How does a small protein grip an exposed strand edge and the helix beside it, where backbone groups, acidic side chains and hydrophobic patches lie close together? That is the problem an 84-residue minibinder faces on TehB, a putative S-adenosyl-L-methionine-dependent methyltransferase from Pseudovibrio. All structures and binding effects here are computed, not measured.

Target sequence: MQKYDKVYAKDESYFGHTSKQFTTLFSNLDFDSGTILDLGAGQGRDAIFLAKRGYNVIALDSSKVGLDQLEARAQAENLAIEIVHADALGYNPPQDLDAIVADRFFHELPNNARVKLLQRMLGNLRSGGYMLIADEKSVLPNLRDTLKKEKFEFLRDKNGILFTYKP

Starting binder: MEIRVREGVDAADIEAVVEEVLERIRSARGPSRIVLANGFLPDGRRVFVKVQFDEEGRPVEAEVYEIKSPDEPPELIAEIDFRA

Predicted complex (target, then binder):
């Protein structure tokens, strides 16, 4: 049991990427301060990483347990984070976000909600803002098509990652 | 609003830093949330501010901690009860 869980945690093909690969993409953002929304933040691995880089992070999740762990860590490390306990489908983010990050988030949604939510969230990005998605291979095609229809520029579309920006 | 401060702390400075934090975080209204933010008192002391919000997006409570050095735990220097 424990050995099998450790193997699955290391298996990049299980999710199409590792968290290190996704967080490495944050170094390619062309701004060094700004507001980033983390959709489905969970325990906050991405949110913590972004806050340590000096971004204003909004960490949204519907699970209180994960967000409590994020709060405790952020407070212990004096990290600036806004923590929002809400369902993303009913959440209205600020306008002119510099980036939105969705790391293994969209697969948690019903199929019929994924594209509609993405389209709405893209409207909250400023011109030149980034949309970063990492998810299961089966989830990405409709999200990719949505980004193309909205004329987003693709910097990476590989290994389960869509790294894009709003023209 | 009720502000409680420790000795050597000016309540007006606490109000000022919390107002500055609230201005920076004018996000969409909505569900309960917690904001953790860095700031400075008017006298230059570095602080860490925690603000809790109700489901209507109104601040309920705040805690302000002074950060004296990376080797010491932050010290709680003020509490605000916005409901009072």
């Amino acid at each position: 049991m424990q050995k099998y869980d450790k193997v699955y945690a290391k298996d990049e093909s299980y999710f199409g990427h590792t968290s290190k690969q996704f967080t490495t993409l944050f170094s390619n953002l062309d701004f060094d301060s700004g507001t980033i929304l983390d959709l489905g933040a969970g325990q906050g691995r991405d949110a913590i990483f972004l806050a340590k880089r000096g971004y204003n992070v909004i960490a949204l999740d519907s699970s209180k347990v994960g967000l409590d762990q994020l709060e405790a860590r952020a407070q212990a490390e004096n990290l600036a984070i806004e923590i929002v306990h809400a369902d993303a489908l009913g959440y209205n983010p600020p306008q002119d976000l510099d980036a939105i990050v969705a790391d293994r988030f969209f697969h948690e949604l019903p199929n019929n909600a994924r594209v509609k939510l993405l389209q709405r969230m893209l409207g909250n990005l400023r011109s030149g803002g980034y949309m970063l998605i990492a998810d299961e291979k089966s989830v990405l095609p409709n999200l990719r098509d949505t980004l193309k229809k909205e004329k987003f520029e693709f910097l990476r579309d590989k290994n389960g990652i869509l790294f894009t920006y709003k023209p | 609003m009720e502000i409680r401060v420790r000795e050597g702390v000016d309540a007006a400075d606490i109000e000022a830093v919390v107002e500055e934090v609230l201005e920076r975080i004018r996000s969409a209204r909505g569900p309960s949330r917690i904001v953790l933010a860095n700031g400075f008192l008017p006298d230059g002391r570095r602080v860490f501010v925690k603000v809790q919000f109700d489901e209507e997006g109104r601040p309920v409570e705040a805690e302000v901690y002074e950060i004296k050095s990376p080797d010491e735990p932050p010290e709680l220097i003020a509490e605000i009860d916005f409901r009072a």

At the start, the binder's second strand pairs with the target's edge, I34 and L36 making backbone hydrogen bonds to target I83 and I81. Every mutation is in the binder, and each mutant is built on and compared with the best design so far.

Would P31V+Y65F make the binder better?

Result: Probably, yes, and both mutations carry forward. Loop residue P31 rests on target A86, whereas valine meets V84 and Y91, a plausible hydrophobic match. In strand 4, F65 gives up tyrosine's hydrogen bond to target Q75 but lies against it. Binder R26 also gains contact with target P94, and binder L36 with target I81. Neither mutation can be credited alone.

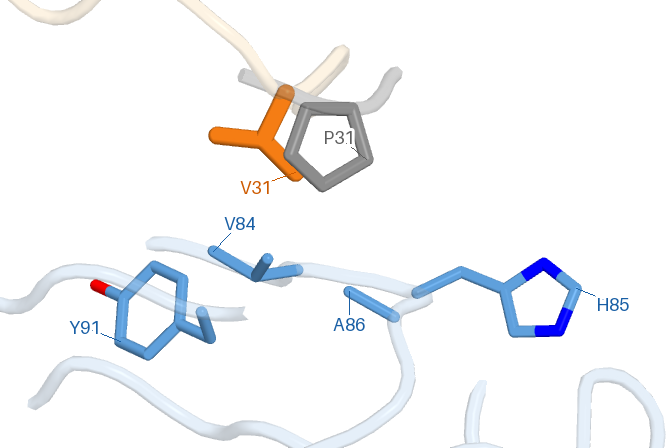
P31V beside target V84, H85, A86 and Y91, with the old side chain gray, the new one orange and target residues blue. Throughout, dashed lines are the polar contacts of just the one model drawn; a bond that most other predictions lack is treated as absent in the text.

Is I34F+V35D an upgrade?

Result: No, a large predicted downgrade. The binder shifts pose: F34 touches target E82 and loses the backbone bond to I83, while D35 loses valine's contact with E82. A bulky ring and an acid near that glutamate may disrupt strand pairing.

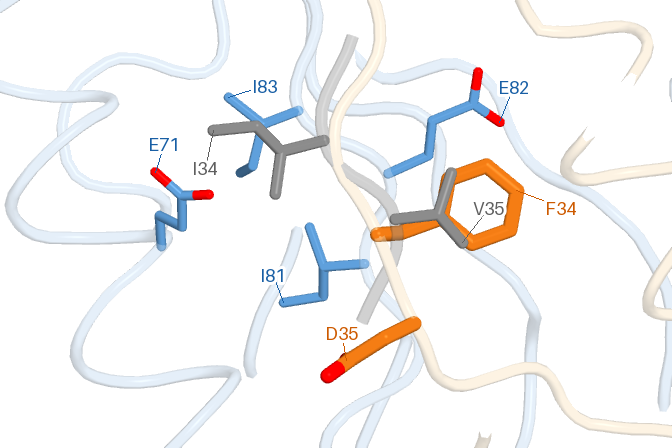
I34F+V35D with target E71, I81, E82 and I83.

Could I trouble you to assess whether L36Y+F48Q makes a better or a worse binder?

Result: A worse binder, by prediction. Y36 keeps its backbone bond and hydrogen-bonds to target E71, but its packing moves from A74 and I81 to E71 and I83. In strand 3, Q48 replaces a ring lying against target Q75, N78 and L79 with hydrogen bonds to the backbone of A74 and L79. The polar bonds apparently fail to repay the lost packing.

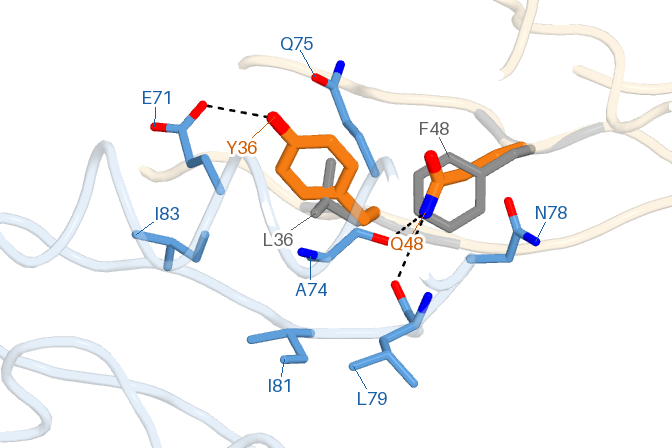
L36Y+F48Q with target E71, A74, Q75, N78, L79, I81 and I83.

I only have budget for mutants that improve binding. Does R26Y+K50Y qualify?

Result: It doesn't; predicted binding falls steeply, and no reliable complex emerges. Binder R26, in a loop, and K50, in strand 3, form salt bridges with target E82 and E71 respectively. Uncharged tyrosine can replace neither.

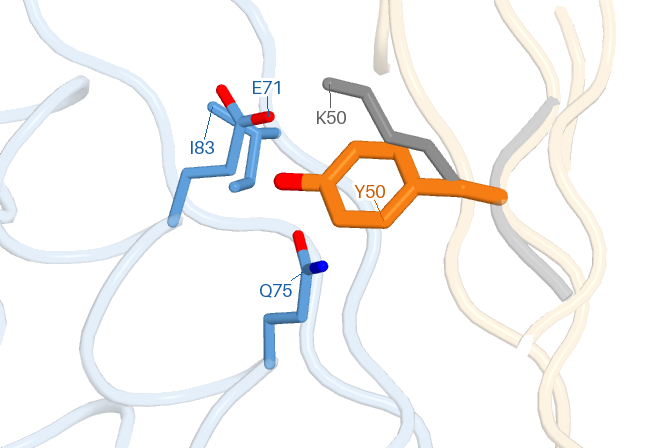
K50Y overlaid on the earlier pose, with target E71, Q75 and I83.

Thinking about A37M+I67E for the binder. Worth it?

Result: Probably, yes. A gain in binding is predicted, and both mutations stay. Strand residue 37 still only grazes target A80, and loop residue 67 still rests on target N78, so their contacts do not explain the gain. Elsewhere, binder L36 adds target Q75 and I83, and binder K50 hydrogen-bonds to Q75, although binder N38 loses its bond to the N78 backbone.

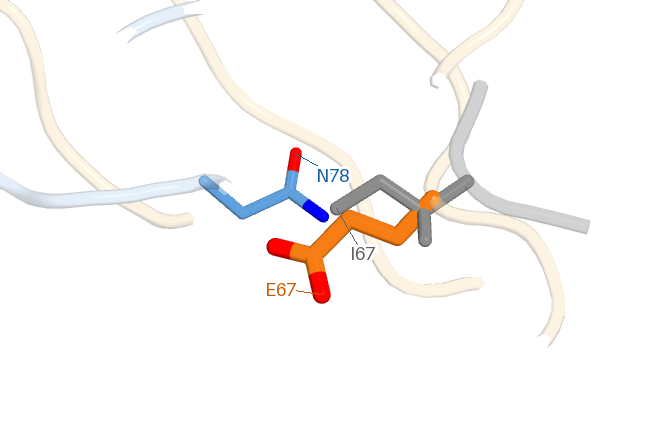
I67E beside target N78.

After I25L+L36F, does the binder bind more or less avidly?

Result: Less avidly, the prediction suggests. Loop position 25 makes no lasting target contact either way. F36 keeps the backbone bond to target I81 but trades packing on that residue for E71, which binder I34 now touches too. Either mutation could be responsible.

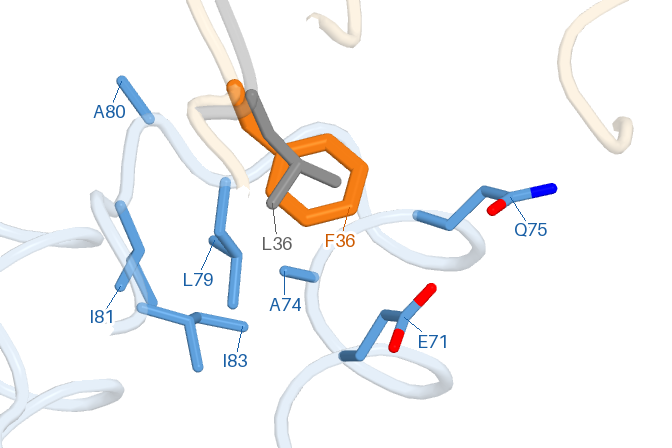
L36F among target E71, A74, Q75, I81 and I83.

Would R26K+K50N make the binder better?

Result: Probably not; it looks far worse, with no dependable placement on the target. Short, neutral asparagine cannot reproduce the salt bridge from binder K50 to target E71. K26 keeps arginine's charge but may reach target E82 less well.

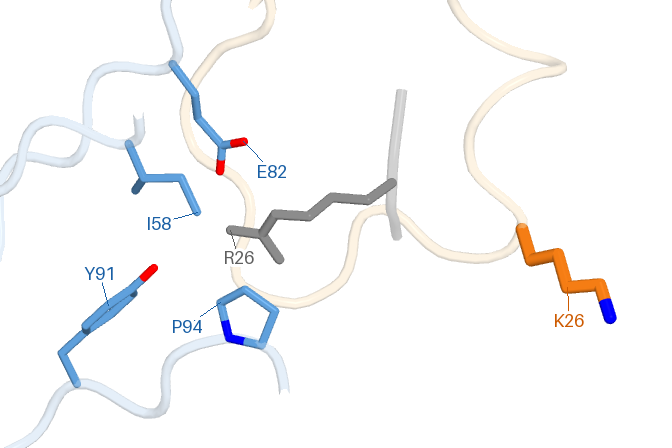
R26K overlaid on the earlier pose, with target I58, E82, Y91 and P94.

Is S32E+L36W an upgrade?

Result: No, a severe downgrade is predicted, and the binding geometry is uncertain. Tryptophan may be too large for leucine's place among target A74, Q75, I81 and I83. Glutamate also adds charge where loop residue S32 brushes target V84 and H85.

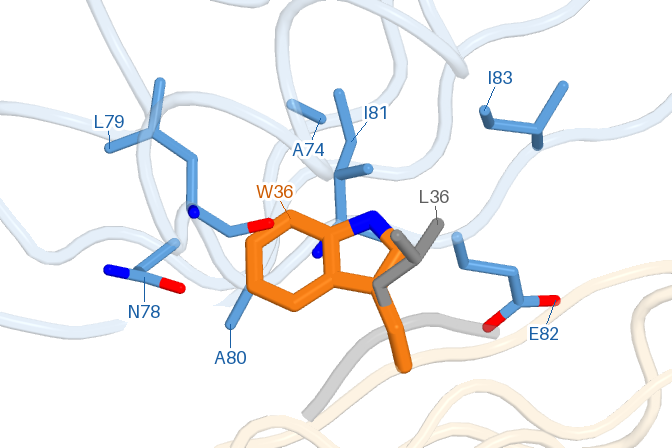
L36W overlaid on the earlier pose, near target A74, I81 and I83.

Could you assess whether V31R+N38E makes a better or a worse binder?

Result: A much worse binder is expected, with no convincing complex. Arginine puts a long, charged chain where valine fits against target V84 and Y91, while glutamate adds an acid near target N78 and A80. Losing the hydrophobic fit is one plausible cause.

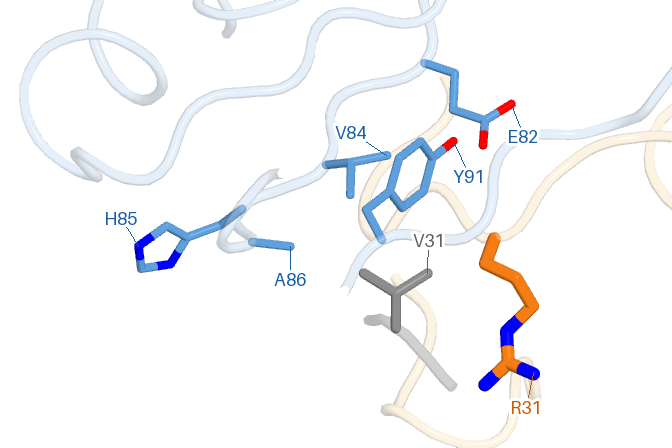
V31R overlaid on the earlier pose, near target V84, A86 and Y91.

My budget covers only improved binding. Does L36F+F48L qualify?

Result: It qualifies; predicted binding goes up, and both mutations are kept. F36 retains all of leucine's contacts and adds target E71 and A80. Position 48, previously spanning target Q75, N78, L79 and A80, now touches only N78. Binder I34 and P74 gain target E71 and N78 respectively. Since L36F fares worse alongside I25L, with F48 still present, the smaller L48 may be making room for the ring.

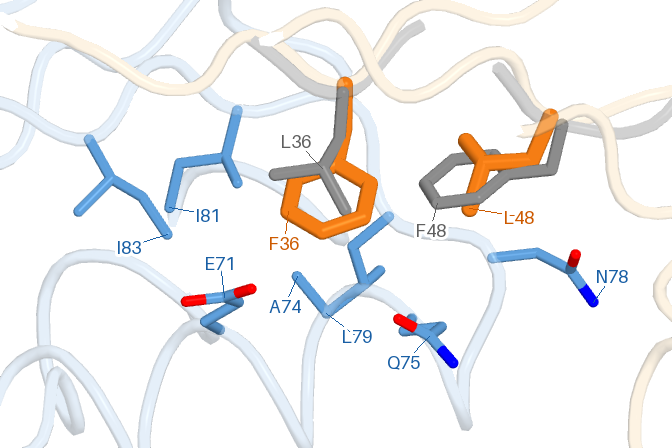
L36F+F48L with target E71, A74, Q75, N78, L79, I81 and I83.

Thinking about N38K+L76F. Worth it?

Result: Probably not; binding is predicted to fall sharply. Position 38 only skims the target before and after, and position 76, in strand 5, has no stable contact. Binder F36 loses its packing against target I81, and binder K50 its hydrogen bond to target Q75, suggesting an indirect effect.

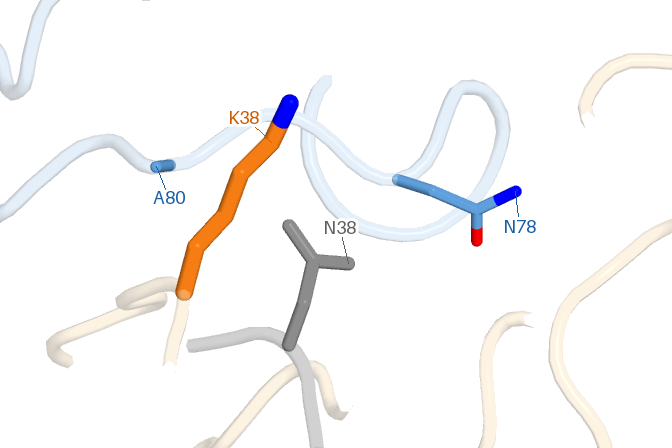
N38K near target N78 and A80.

After A16R+S32T, does the binder bind more or less avidly?

Result: Apparently neither; modelled binding looks unchanged, and neither mutation is kept. Helix position 16 stays out of the interface, and T32, like serine, only brushes target I83, V84 and H85.

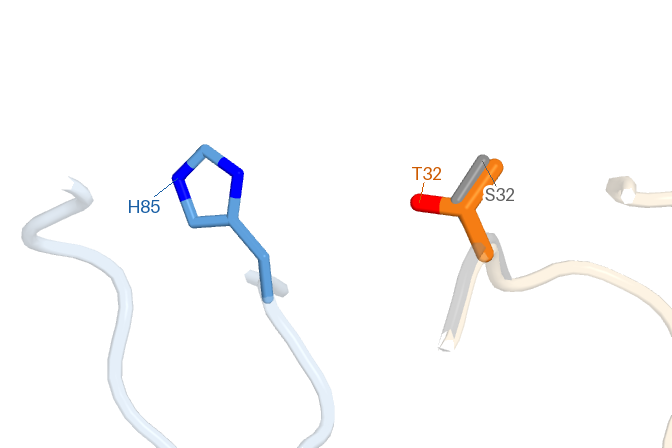
S32T beside target H85.

Would R6A+E67I make the binder better?

Result: Probably not; it looks much worse and cannot be placed reliably. Loop residue R6 has no regular target contact, and E67 rests on target N78, as isoleucine does in earlier designs. The contacts leave so large a drop unexplained.

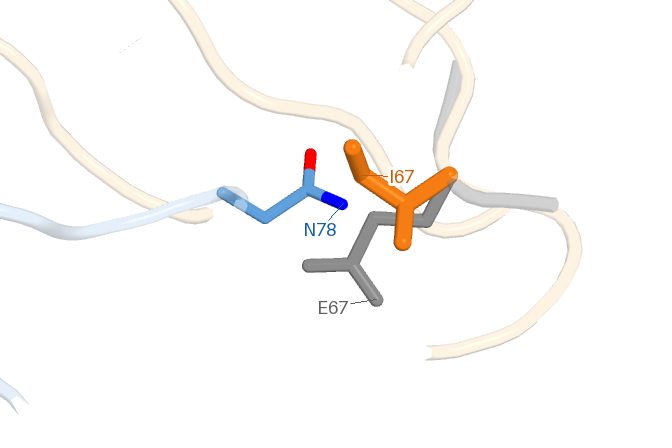
E67I overlaid on the earlier pose, beside target N78.

Is R58E+P59A an upgrade?

Result: No, more of a predicted sidegrade, and it is set aside. Neither loop position engages the target before or after, which probably explains why even a charge reversal matters little.

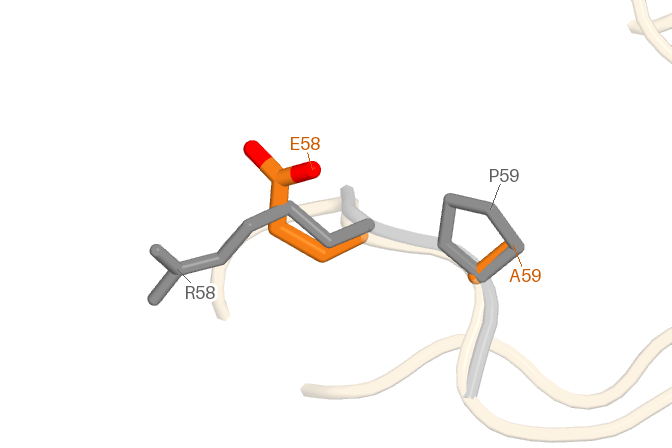
R58E+P59A, with no target residue near enough to draw.

Could I trouble you to judge whether S32T+N38K makes a better or a worse binder?

Result: Neither; predicted binding stays comparable, so the best design so far stands. Two glancing contacts become hydrogen bonds: the T32 backbone to that of target H85, and K38 to the backbone of target N78. Binder F36 loses its packing on target I81, perhaps offsetting them. N38K is tolerated here, so its earlier poor showing may depend on L76F.

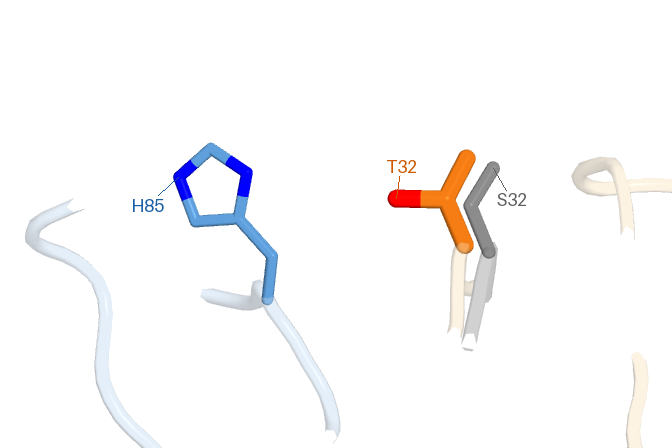
S32T with target H85.

I can only pay for better binding. Does R33G+E67D qualify?

Result: It doesn't; computed binding drops heavily, leaving no trustworthy pose. Glycine removes R33's salt bridge to target E82 and its contact with V84, and may loosen the pairing strand. The shorter D67 might also fall short of target N78.

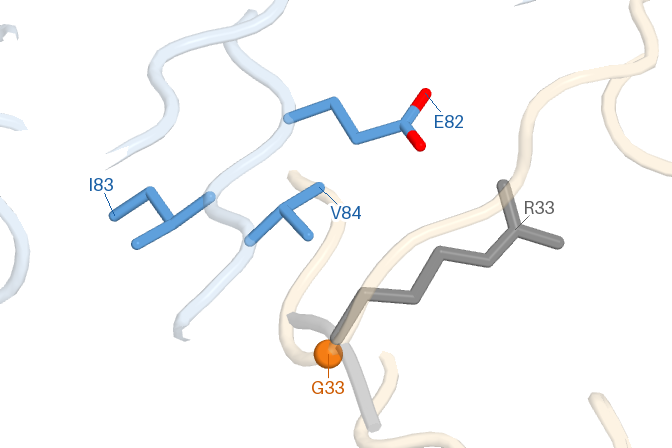
R33G overlaid on the earlier pose, with target E82, I83 and V84.

Which design comes out best overall?

The one carrying P31V+L36F+A37M+F48L+Y65F+I67E, which has a confidently modelled interface and is predicted to be far better than the start.

Final binder: MEIRVREGVDAADIEAVVEEVLERIRSARGVSRIVFMNGFLPDGRRVLVKVQFDEEGRPVEAEVFEEKSPDEPPELIAEIDFRA

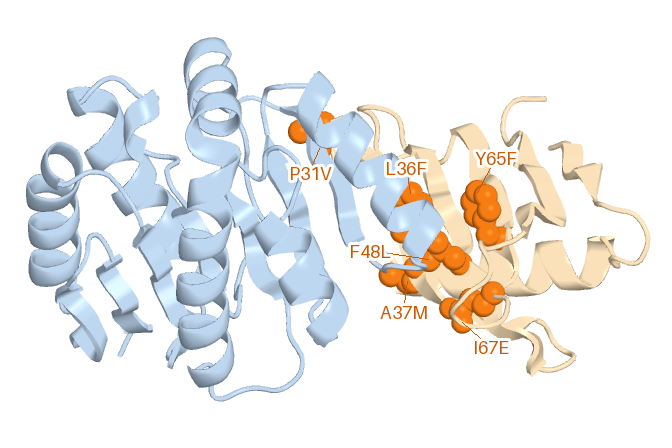
The final complex, with the target pale blue, the binder pale orange and side chains that differ from the start as orange spheres.

What does this target want from a binder?

The predictions favor an intact paired strand, with binder positions 34 and 36 bonded to the backbone of target I83 and I81. Around it they favor positive side chains facing the target's acids: binder R26 and R33 at E82, and binder K50 at E71. Fitted hydrophobic groups complete the interface: binder V31 on target V84 and Y91, binder F65 on target Q75, and binder F36 between the target's helix and strand, accompanied by the smaller L48. Binder E67 sits against target N78.

Because the mutations come in pairs, individual preferences remain inferences. Still, the predictions argue against removing the salt bridges, putting charge at binder position 31 or 35, or enlarging position 36 while 48 remains phenylalanine. Extra hydrogen bonds bring no predicted gain in the mutants that give up packing as well.